Refining an antibody Fv against a DUF1508 protein

The target is a DUF1508 domain-containing protein from Lactobacillaceae, and the sequence used here may be just one domain of it. The site spans its strands, their adjoining loops and one side of a helix.

Target sequence: MKNAYVVKLGNLYVFEVINPYYRMTSIAREACYLDYNKAKETAESIGGKVYKVVLEEVKNEGKICLR

The binder is an antibody Fv of 224 residues, which starts as: VH: EVQLQQSGAELVKPGASVKLSCTASGFSLEYSFVHWVKQRPEQGLEWIGRIVQAVSIIKYDPKFQGKATITADTSSNSAYLQLSSLTSEDTAVYYCSRPDFETRRDYWGQGTLVTVSA VL: DIQMTQSPSSLSASLGGKVTITCKASQDINKYLAWYQHKPGKGPRLLIHYASTLAPGIPSRFSGSGSGRDYSFSISNLEPEDIATYYCLQQRYLHTFGGGTKLEIK

Structure prediction before any mutation:
């Protein structure tokens, strides 16, 4: 996936980037997805970190005992 | 109206500490990058550091490590710059600034003059 | 640490003329460079960001260019209000100001 990366600054996510302006969000689903090179540039510019987003299969829904 | 209001001028003695304030009106600083800049006529502008208030993440220029302490208070919509162990080299005007994504401008406080005099 | 070398440190020019100021970064900053105007008693004023994009409300007689480590800023059709000190600011690896250029108009 080319745009599989997000940038975080602590627990904030980069939501929008128009260099050198950044809109931040605390809501993970609002994070903008960037290719690695753009994510790296963004993180270096604001002192943040790059995270790779991966999909994980939800396999076991488990039977629960309701009372 | 949108503005950054800074605290008033300070006259302080060498070796003391001072704490300057920068308060926003018309917008929230919570998720903003708030920068501090030192201005001396002979040495120009110097970036001191930056805080993101909501996560209390602070970065400093290495030249100001140990000299400057940047803090914030989200409840008062304010950022602070504390300067320690003052010397004549700390005599300057100090600005806070906030880049604004929506307007593609940055907002600057009016500046605070700190004078260090024996 | 990024070092910014701004040249010249001062210059003098005539009204209606053109001046050019340069900044060189110690490493590639990929156009993460702004230009500021600073007048005594006032806060700095953003003129150009991202090497060449004029900030809102800035006249087109201000211009910027460059890439990599080498950047230029020009003012054409100089006016009396352009008397100021000008600074570059790299924004690629946090922030670093250049040393400044004091512009006088004779």
């Amino acid at each position: 996936m080319k745009n599989a990366y997000v940038v975080k600054l602590g627990n904030l996510y980069v939501f929008e980037v128009i260099n050198p302006y950044y809109r931040m969000t605390s809501i993970a689903r609002e994070a903008c997805y960037l290719d690695y090179n753009k994510a790296k540039e963004t993180a270096e510019s604001i002192g943040g970190k790059v995270y790779k987003v991966v999909l994980e299969e939800v396999k076991n829904e488990g039977k629960i005992c309701l009372r | 109206e949108v503005q950054l209001q800074q605290s008033g001028a300070e006259l302080v003695k060498p070796g003391a500490s001072v704490k300057l304030s920068c308060t926003a009106s018309g917008f929230s600083l919570e998720y903003s990058f708030v920068h501090w800049v030192k201005q001396r006529p002979e040495q120009g502008l110097e970036w001191i550091g930056r805080i993101v208030q909501a996560v209390s993440i602070i970065k400093y220029d290495p030249k100001f490590q140990g000299k400057a302490t940047i803090t914030a208070d989200t409840s008062s919509n304010s950022a602070y710059l504390q300067l320690s162990s003052l010397t004549s080299e700390d005599t300057a005007v100090y600005y806070c600034s906030r880049p604004d994504f929506e307007t593609r401008r940055d907002y600057w406080g009016q500046g605070t003059l700190v004078t260090v005099s024996a | 640490d990024i070092q910014m070398t701004q040249s010249p440190s001062s210059l003098s020019a005539s009204l209606g003329g053109k001046v050019t100021i340069t900044c060189k970064a110690s490493q590639d900053i990929n156009k993460y460079l702004a230009w500021y105007q600073h007048k005594p008693g006032k806060g700095p004023r953003l003129l150009i960001h991202y090497a060449s994009t004029l900030a809102p409300g800035i006249p087109s007689r201000f211009s910027g260019s460059g890439s990599g480590r080498d950047y230029s800023f020009s003012i054409s059709n100089l006016e009396p209000e352009d008397i100021a000190t000008y600074y570059c600011l790299q924004q690629r690896y946090l922030h670093t100001f250049g040393g400044g250029t004091k512009l006088e108009i004779k």

All structures here are modeled, and all binding outcomes are predictions drawn from those models rather than measurements. Binder residues carry the prefix H: for the heavy chain or L: for the light chain, and target residues have none. Numbering is sequential along each chain. Each round alters the reference, the best design so far, and its replacements are kept only if predicted binding improves.

Round 1 makes the replacement H:F101D in CDR-H3, where the phenylalanine lies against E16, V17, I18, Y21, Y22 and R23. The variant's affinity is estimated to be far lower than that of the reference. The modeling finds no reliable bound arrangement, so there are no new contacts to read. Aspartate probably leaves a largely nonpolar surface uncovered while bringing a negative charge near E16.

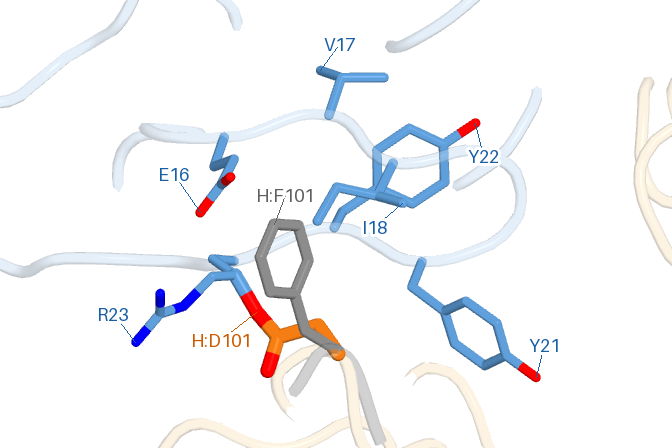
H:F101D is shown with the old side chain in gray, the new one in orange, and target residues E16, V17, I18, Y21, Y22 and R23 in blue. These views use one predicted model apiece and draw its polar contacts as dashes; the text follows the consensus of the predictions, so the two can differ.

Round 2 tries H:R104V in the same loop. The arginine rests on I18 and Y21, and its backbone hydrogen-bonds to Y21. The predicted effect on binding, judged against the reference, is neutral. Valine keeps only the packing against Y21, and the light chain loses contacts with N19 and P20. New hydrogen bonds from H:D106 to Y21 and from L:Y32 to K38 may compensate, and the positive charge appears dispensable.

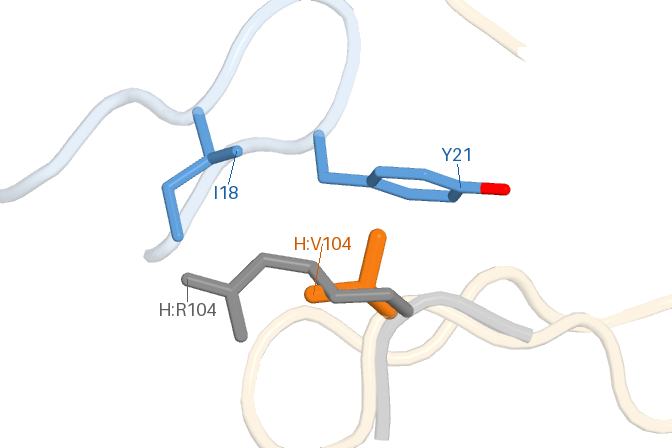
H:R104V is shown with target residues I18 and Y21.

Round 3 turns to CDR-H1 with H:Y31K, replacing a tyrosine that touches L12. The prediction: essentially no change in binding. Lysine also touches L12, and H:V55 picks up N11. The hydrocarbon stem of lysine can presumably stand in for the ring at this contact.

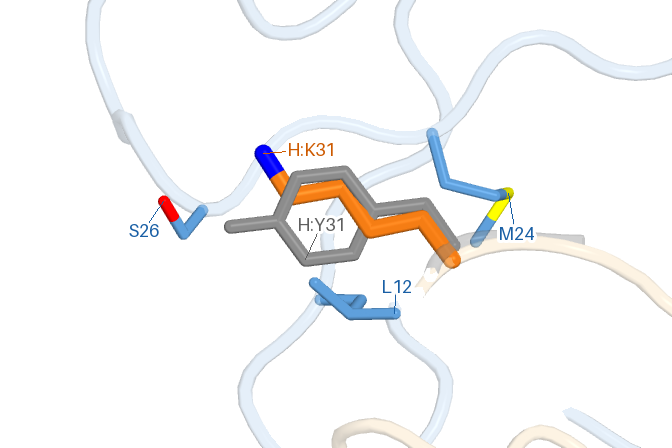
H:Y31K is shown with target residues L12, M24 and S26.

Round 4 combines H:I58V, H:R104L and L:Y50I. H:I58 in CDR-H2 has no persistent target contact, H:R104 engages I18 and Y21, and L:Y50 in CDR-L2 leans on N19. This variant's affinity is estimated to be higher than that of the reference, and all three replacements are carried forward.

H:L104 preserves the arginine's packing and its backbone hydrogen bond, L:I50 reaches P20 as well as N19, and H:V58 stays out of contact. L:L94 gains a backbone hydrogen bond with S45, while the contacts of H:V52 with L9 and L:H49 with Y21 lapse, as does the hydrogen bond from L:Y32 to N19. Aliphatic side chains plausibly suit the mostly nonpolar stretch from I18 to Y21, but the gain cannot be assigned to any one replacement.

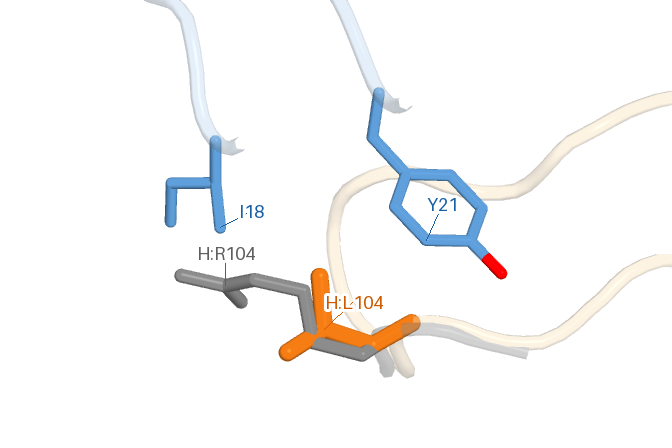
H:R104L is shown with target residues I18 and Y21.

Round 5 tests H:L104I, exchanging the leucine that lies on I18 and Y21 for its isomer. The computed effect on binding is a reduction. Isoleucine still meets both residues, but the backbone hydrogen bond to Y21 disappears, along with light-chain contacts to P20 and S45. Branching next to the backbone may shift the loop. Valine, branched in the same way, also loses this bond in round 2, though there new hydrogen bonds appear elsewhere.

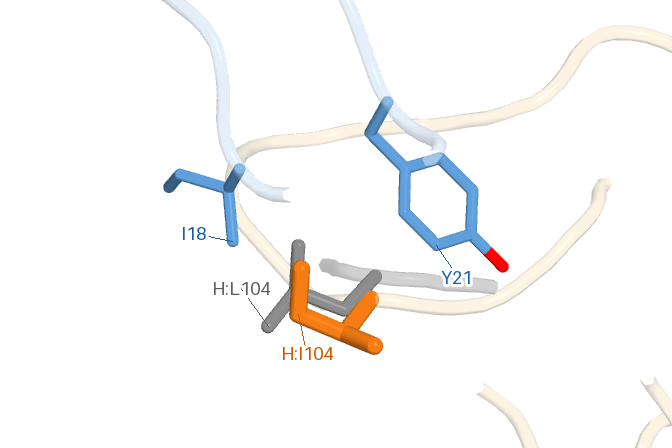
H:L104I is shown with target residues I18 and Y21.

Round 6 introduces H:F33Y in CDR-H1, where the phenylalanine sits among L9, M24 and I46. The prediction: a much worse binder. No dependable model of the complex emerges. Since tyrosine adds only a hydroxyl, a reasonable inference is that this hydrophobic cluster lacks either the room or a hydrogen-bond partner for it.

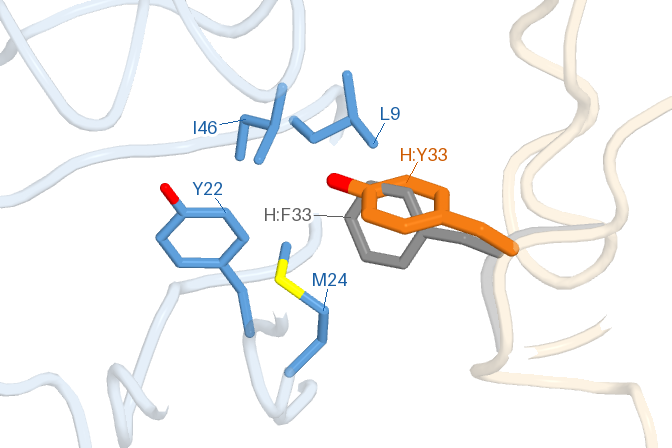
H:F33Y is shown with target residues L9, Y22, M24 and I46.

Round 7 applies H:F33L to the same ring between L9, M24 and I46. Affinity is estimated to fall far below that of the reference. Leucine reaches only I46, and although H:V52 regains L9, H:I57 loses that residue and H:V55 loses L12. Together with the tyrosine result, this suggests that the position needs a side chain both fully nonpolar and large enough to span the cluster.

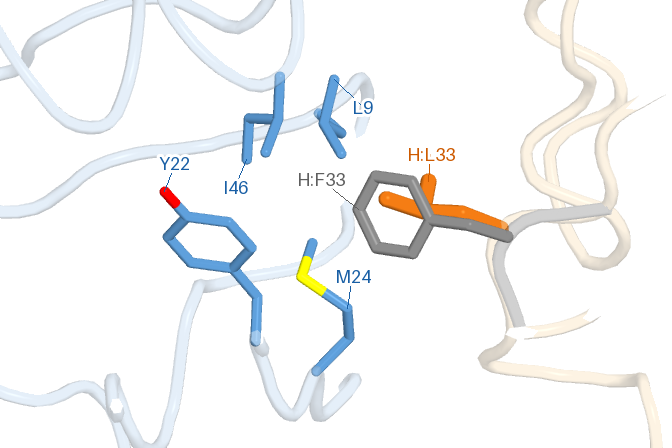
H:F33L is shown with target residues L9, Y22, M24 and I46.

Round 8 moves to CDR-L1 with L:Y32L. The tyrosine lies against N19, E41 and S45 and hydrogen-bonds to E41. Judged against the reference, the modeled effect is a reduction in binding. Leucine still touches N19 and E41 but gives up S45 and the hydrogen bond. L:R92 also loses a bond to the E41 backbone, while H:V52 gains L9. This polar part of the site probably favors a side chain that can both pack and donate a hydrogen bond.

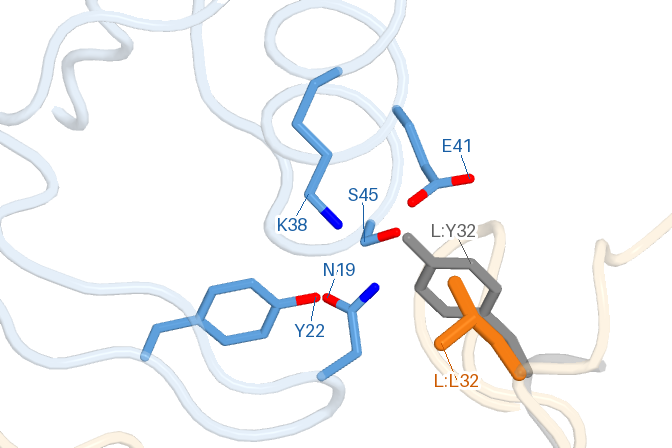
L:Y32L is shown with target residues N19, Y22, K38, E41 and S45.

Round 9 makes H:V55G in CDR-H2, where the valine rests on L12. The prediction: a better binder, which becomes the reference. Glycine only grazes L12, but H:V52 now meets that residue and H:Y31 extends to M24 and S26, while L:Y32 slips off S45. Removing the side chain may free the backbone and let neighboring residues settle closer to the target.

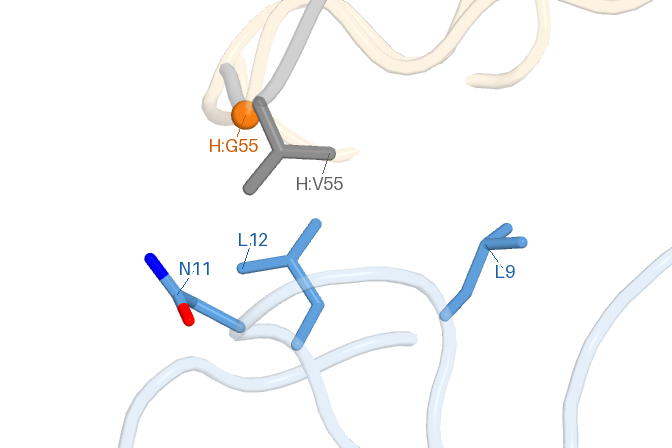
H:V55G is shown with target residues L9, N11 and L12.

Round 10 brings together L:H49R, L:Y93I and L:L94M. The framework residue L:H49 touches P20. In CDR-L3, L:Y93 lies against E44, while L:L94 touches I46 and shares a backbone hydrogen bond with S45. The variant's affinity is estimated to be lower than that of the reference.

The arginine keeps P20, adds Y21 and bonds to the N19 backbone, but L:I93 and L:M94 make only glancing contact with E44 and S45, respectively. H:L104 gains I18, while CDR-H2 loses contacts with G10, L12 and G47. A looser fit along the helix may outweigh the gains, although the individual effects cannot be separated.

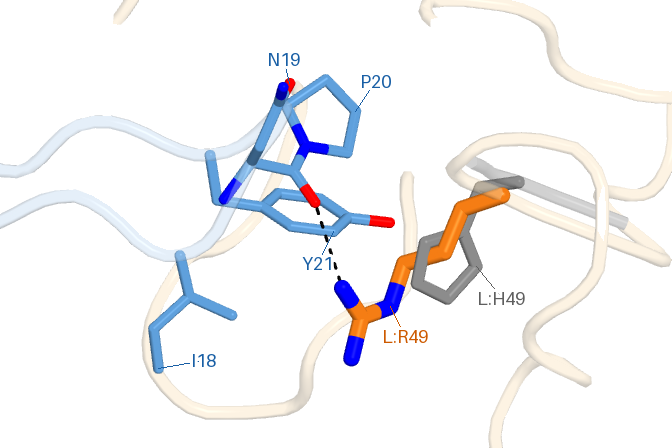
L:H49R is shown with target residues I18, N19, P20 and Y21.

Round 11 tries H:R105L in CDR-H3, at an arginine that just brushes Y21. The predicted effect on binding is a reduction. Leucine is equally marginal against Y21, and a backbone hydrogen bond to S45 passes from L:R92 to L:Q91. These small shifts do not explain the result.

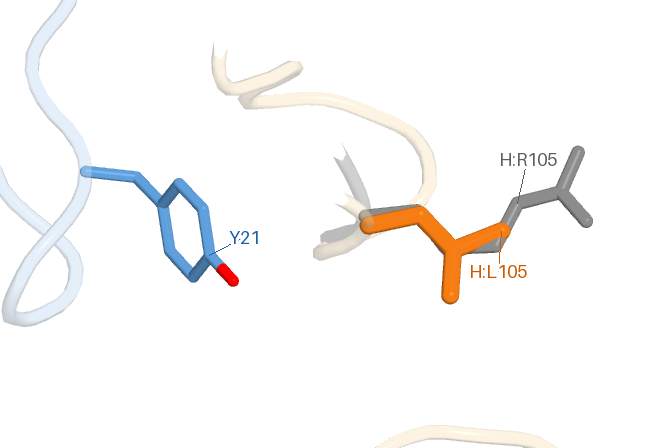
H:R105L is shown with target residue Y21.

Round 12 tests L:Y93N, replacing the ring that lies against E44. The prediction: a far worse binder. Asparagine hardly reaches E44 and S45. L:L94 loses I46 and H:Y31 loses S26, though L:Q91 gains a backbone hydrogen bond to S45. The large ring probably helps seat CDR-L3 on the helix, which would also fit the faint contact made by isoleucine in round 10.

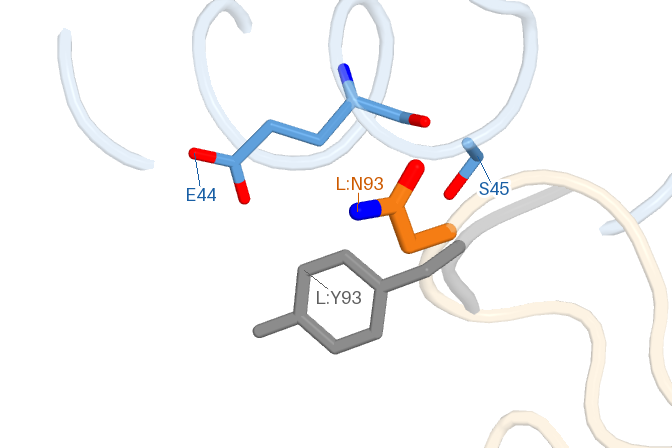
L:Y93N is shown with target residues E44 and S45.

Round 13 combines H:P99Y, L:I50T and L:L94N. The CDR-H3 proline touches Y21, L:I50 covers N19 and P20, and L:L94 engages S45 and I46. Estimated affinity is lower than that of the reference. H:Y99 keeps Y21, L:T50 trades its packing for a hydrogen bond to the N19 backbone, and L:N94 is left skimming S45. Elsewhere, hydrogen bonds to M24 and S45 appear and L:Y32 meets P20, but heavy-chain packing against G10, V17 and G47 is lost. The new polar contacts may not repay the lost packing, though no single replacement can be blamed.

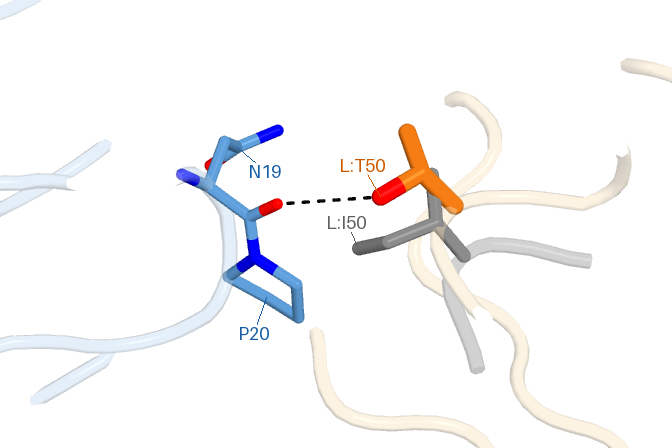
L:I50T is shown with target residues N19 and P20.

Round 14 makes L:N30S in CDR-L1, where the asparagine hydrogen-bonds to E41. The computed effect on binding, relative to the reference, is neutral. The shorter serine makes no lasting contact. The original bond probably contributes little, as is common when water can satisfy both partners.

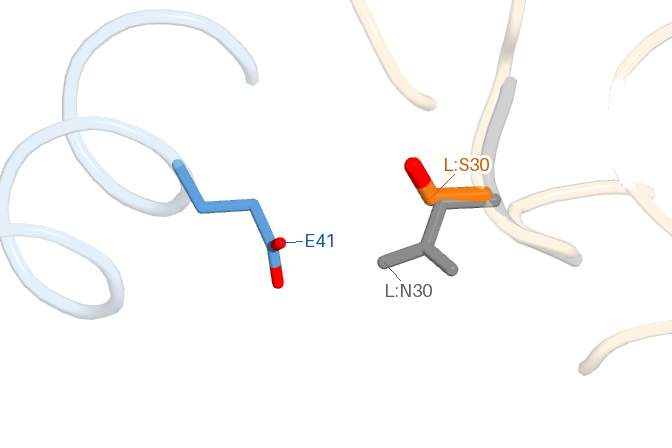
L:N30S is shown with target residue E41.

Round 15 introduces H:R50E, L:Y32R and L:R92D. H:R50 in CDR-H2 bonds to the I46 backbone, and L:Y32 touches N19 and bonds to E41. L:R92 in CDR-L3 lies along E41 and E44, forms a salt bridge with E44 and hydrogen-bonds to S45 through its backbone. The prediction: a much worse binder. The Fv cannot be placed reliably on the target. Aspartate at L:92 would likely repel the helix glutamates, and glutamate at H:50 cannot donate a hydrogen bond to a backbone carbonyl, but each replacement's share is unknown.

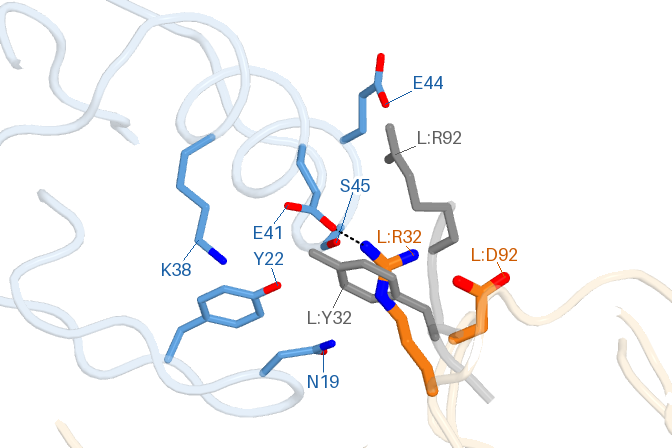
L:Y32R and L:R92D are shown with target residues N19, Y22, K38, E41, E44 and S45.

Round 16 tries H:Q53P in CDR-H2, at a glutamine with no persistent target contact. The variant's affinity is estimated to be higher than that of the reference, so the replacement is kept. Proline makes no lasting contact either, leaving the gain unexplained by contacts. One possibility is that its restricted backbone steadies the loop in a useful shape.

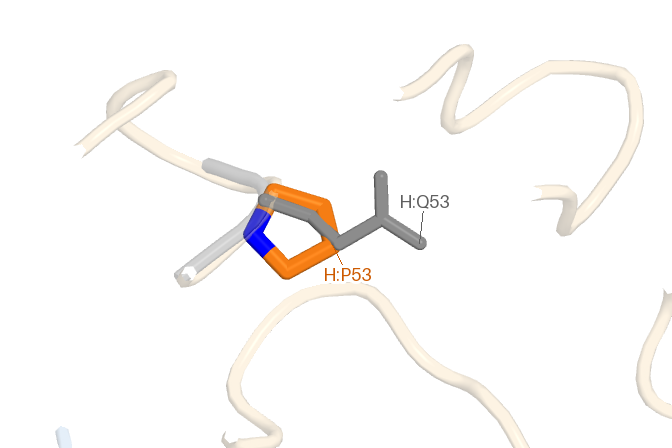
H:Q53P is shown with no target residue near enough to be drawn.

Round 17 tests H:L104D. In the current reference, the leucine rests on Y21 and hydrogen-bonds to it through the backbone. The expected effect on binding is a large reduction. Aspartate holds no stable contact, H:F101 loses E16 and V17, and H:R50 loses L9. Arginine offers a long hydrocarbon stem at this position, whereas a short carboxylate has little to lay against Y21 and seems to unsettle the surrounding loop.

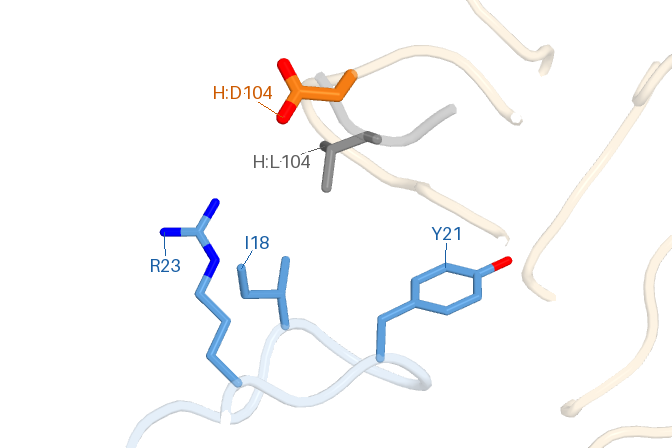
H:L104D is shown with target residues I18, Y21 and R23.

Round 18 makes H:I57L in CDR-H2, where the isoleucine covers L9, G10 and L12. The prediction: no appreciable change in binding, so isoleucine stays. Leucine covers the same residues, suggesting that this patch accepts either aliphatic shape.

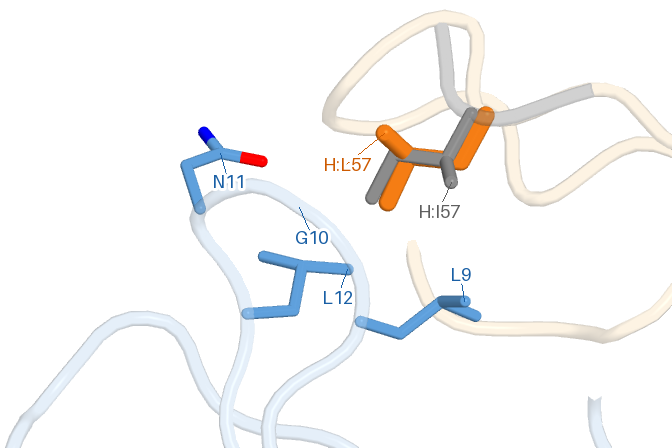
H:I57L is shown with target residues L9, G10, N11 and L12.

The best design overall comes from round 16 and carries H:Q53P, H:V55G, H:I58V, H:R104L and L:Y50I. It is predicted to bind far better than the starting Fv, and its interface is modeled with confidence.

Final sequence: VH: EVQLQQSGAELVKPGASVKLSCTASGFSLEYSFVHWVKQRPEQGLEWIGRIVPAGSIVKYDPKFQGKATITADTSSNSAYLQLSSLTSEDTAVYYCSRPDFETLRDYWGQGTLVTVSA VL: DIQMTQSPSSLSASLGGKVTITCKASQDINKYLAWYQHKPGKGPRLLIHIASTLAPGIPSRFSGSGSGRDYSFSISNLEPEDIATYYCLQQRYLHTFGGGTKLEIK

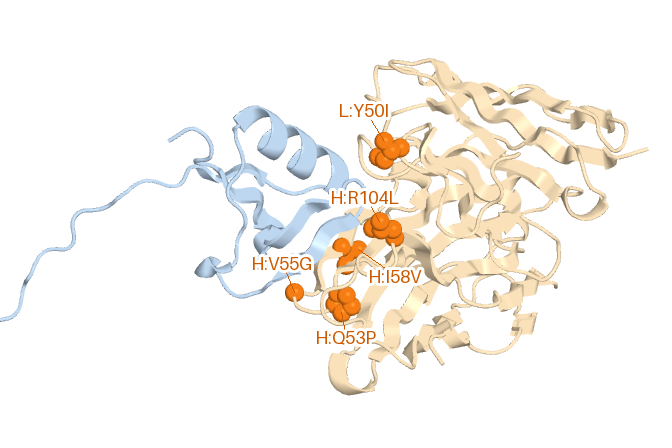
The whole final complex is shown with the target in pale blue, the binder in pale orange and the side chains that differ from the start as orange spheres.

Against this target, the predictions favor an interface built on two phenylalanines: H:F33 among L9, M24 and I46, and H:F101 across the strands around I18 and Y21. Beside them, they favor nonpolar packing on Y21 and P20, with leucine preferred over isoleucine at H:104 and isoleucine at L:50 as part of a beneficial combination. Along the acidic helix, they favor tyrosines at L:32 and L:93. L:R92, L:L94 and H:R50 also hold this region in the models, though they are changed only in combinations. In CDR-H2, proline at H:53 and glycine at H:55 help, probably through loop shape, while H:31, H:57 and L:30 each tolerate the alternative tried.

The predictions argue against aspartate at H:101 or H:104, an added hydroxyl or a smaller side chain at H:33, and loss of the rings facing the helix. They also discourage reversing the charges of H:R50 and L:R92, at least in the combination tried, and replacing H:R105 with leucine, despite how little that arginine touches the target.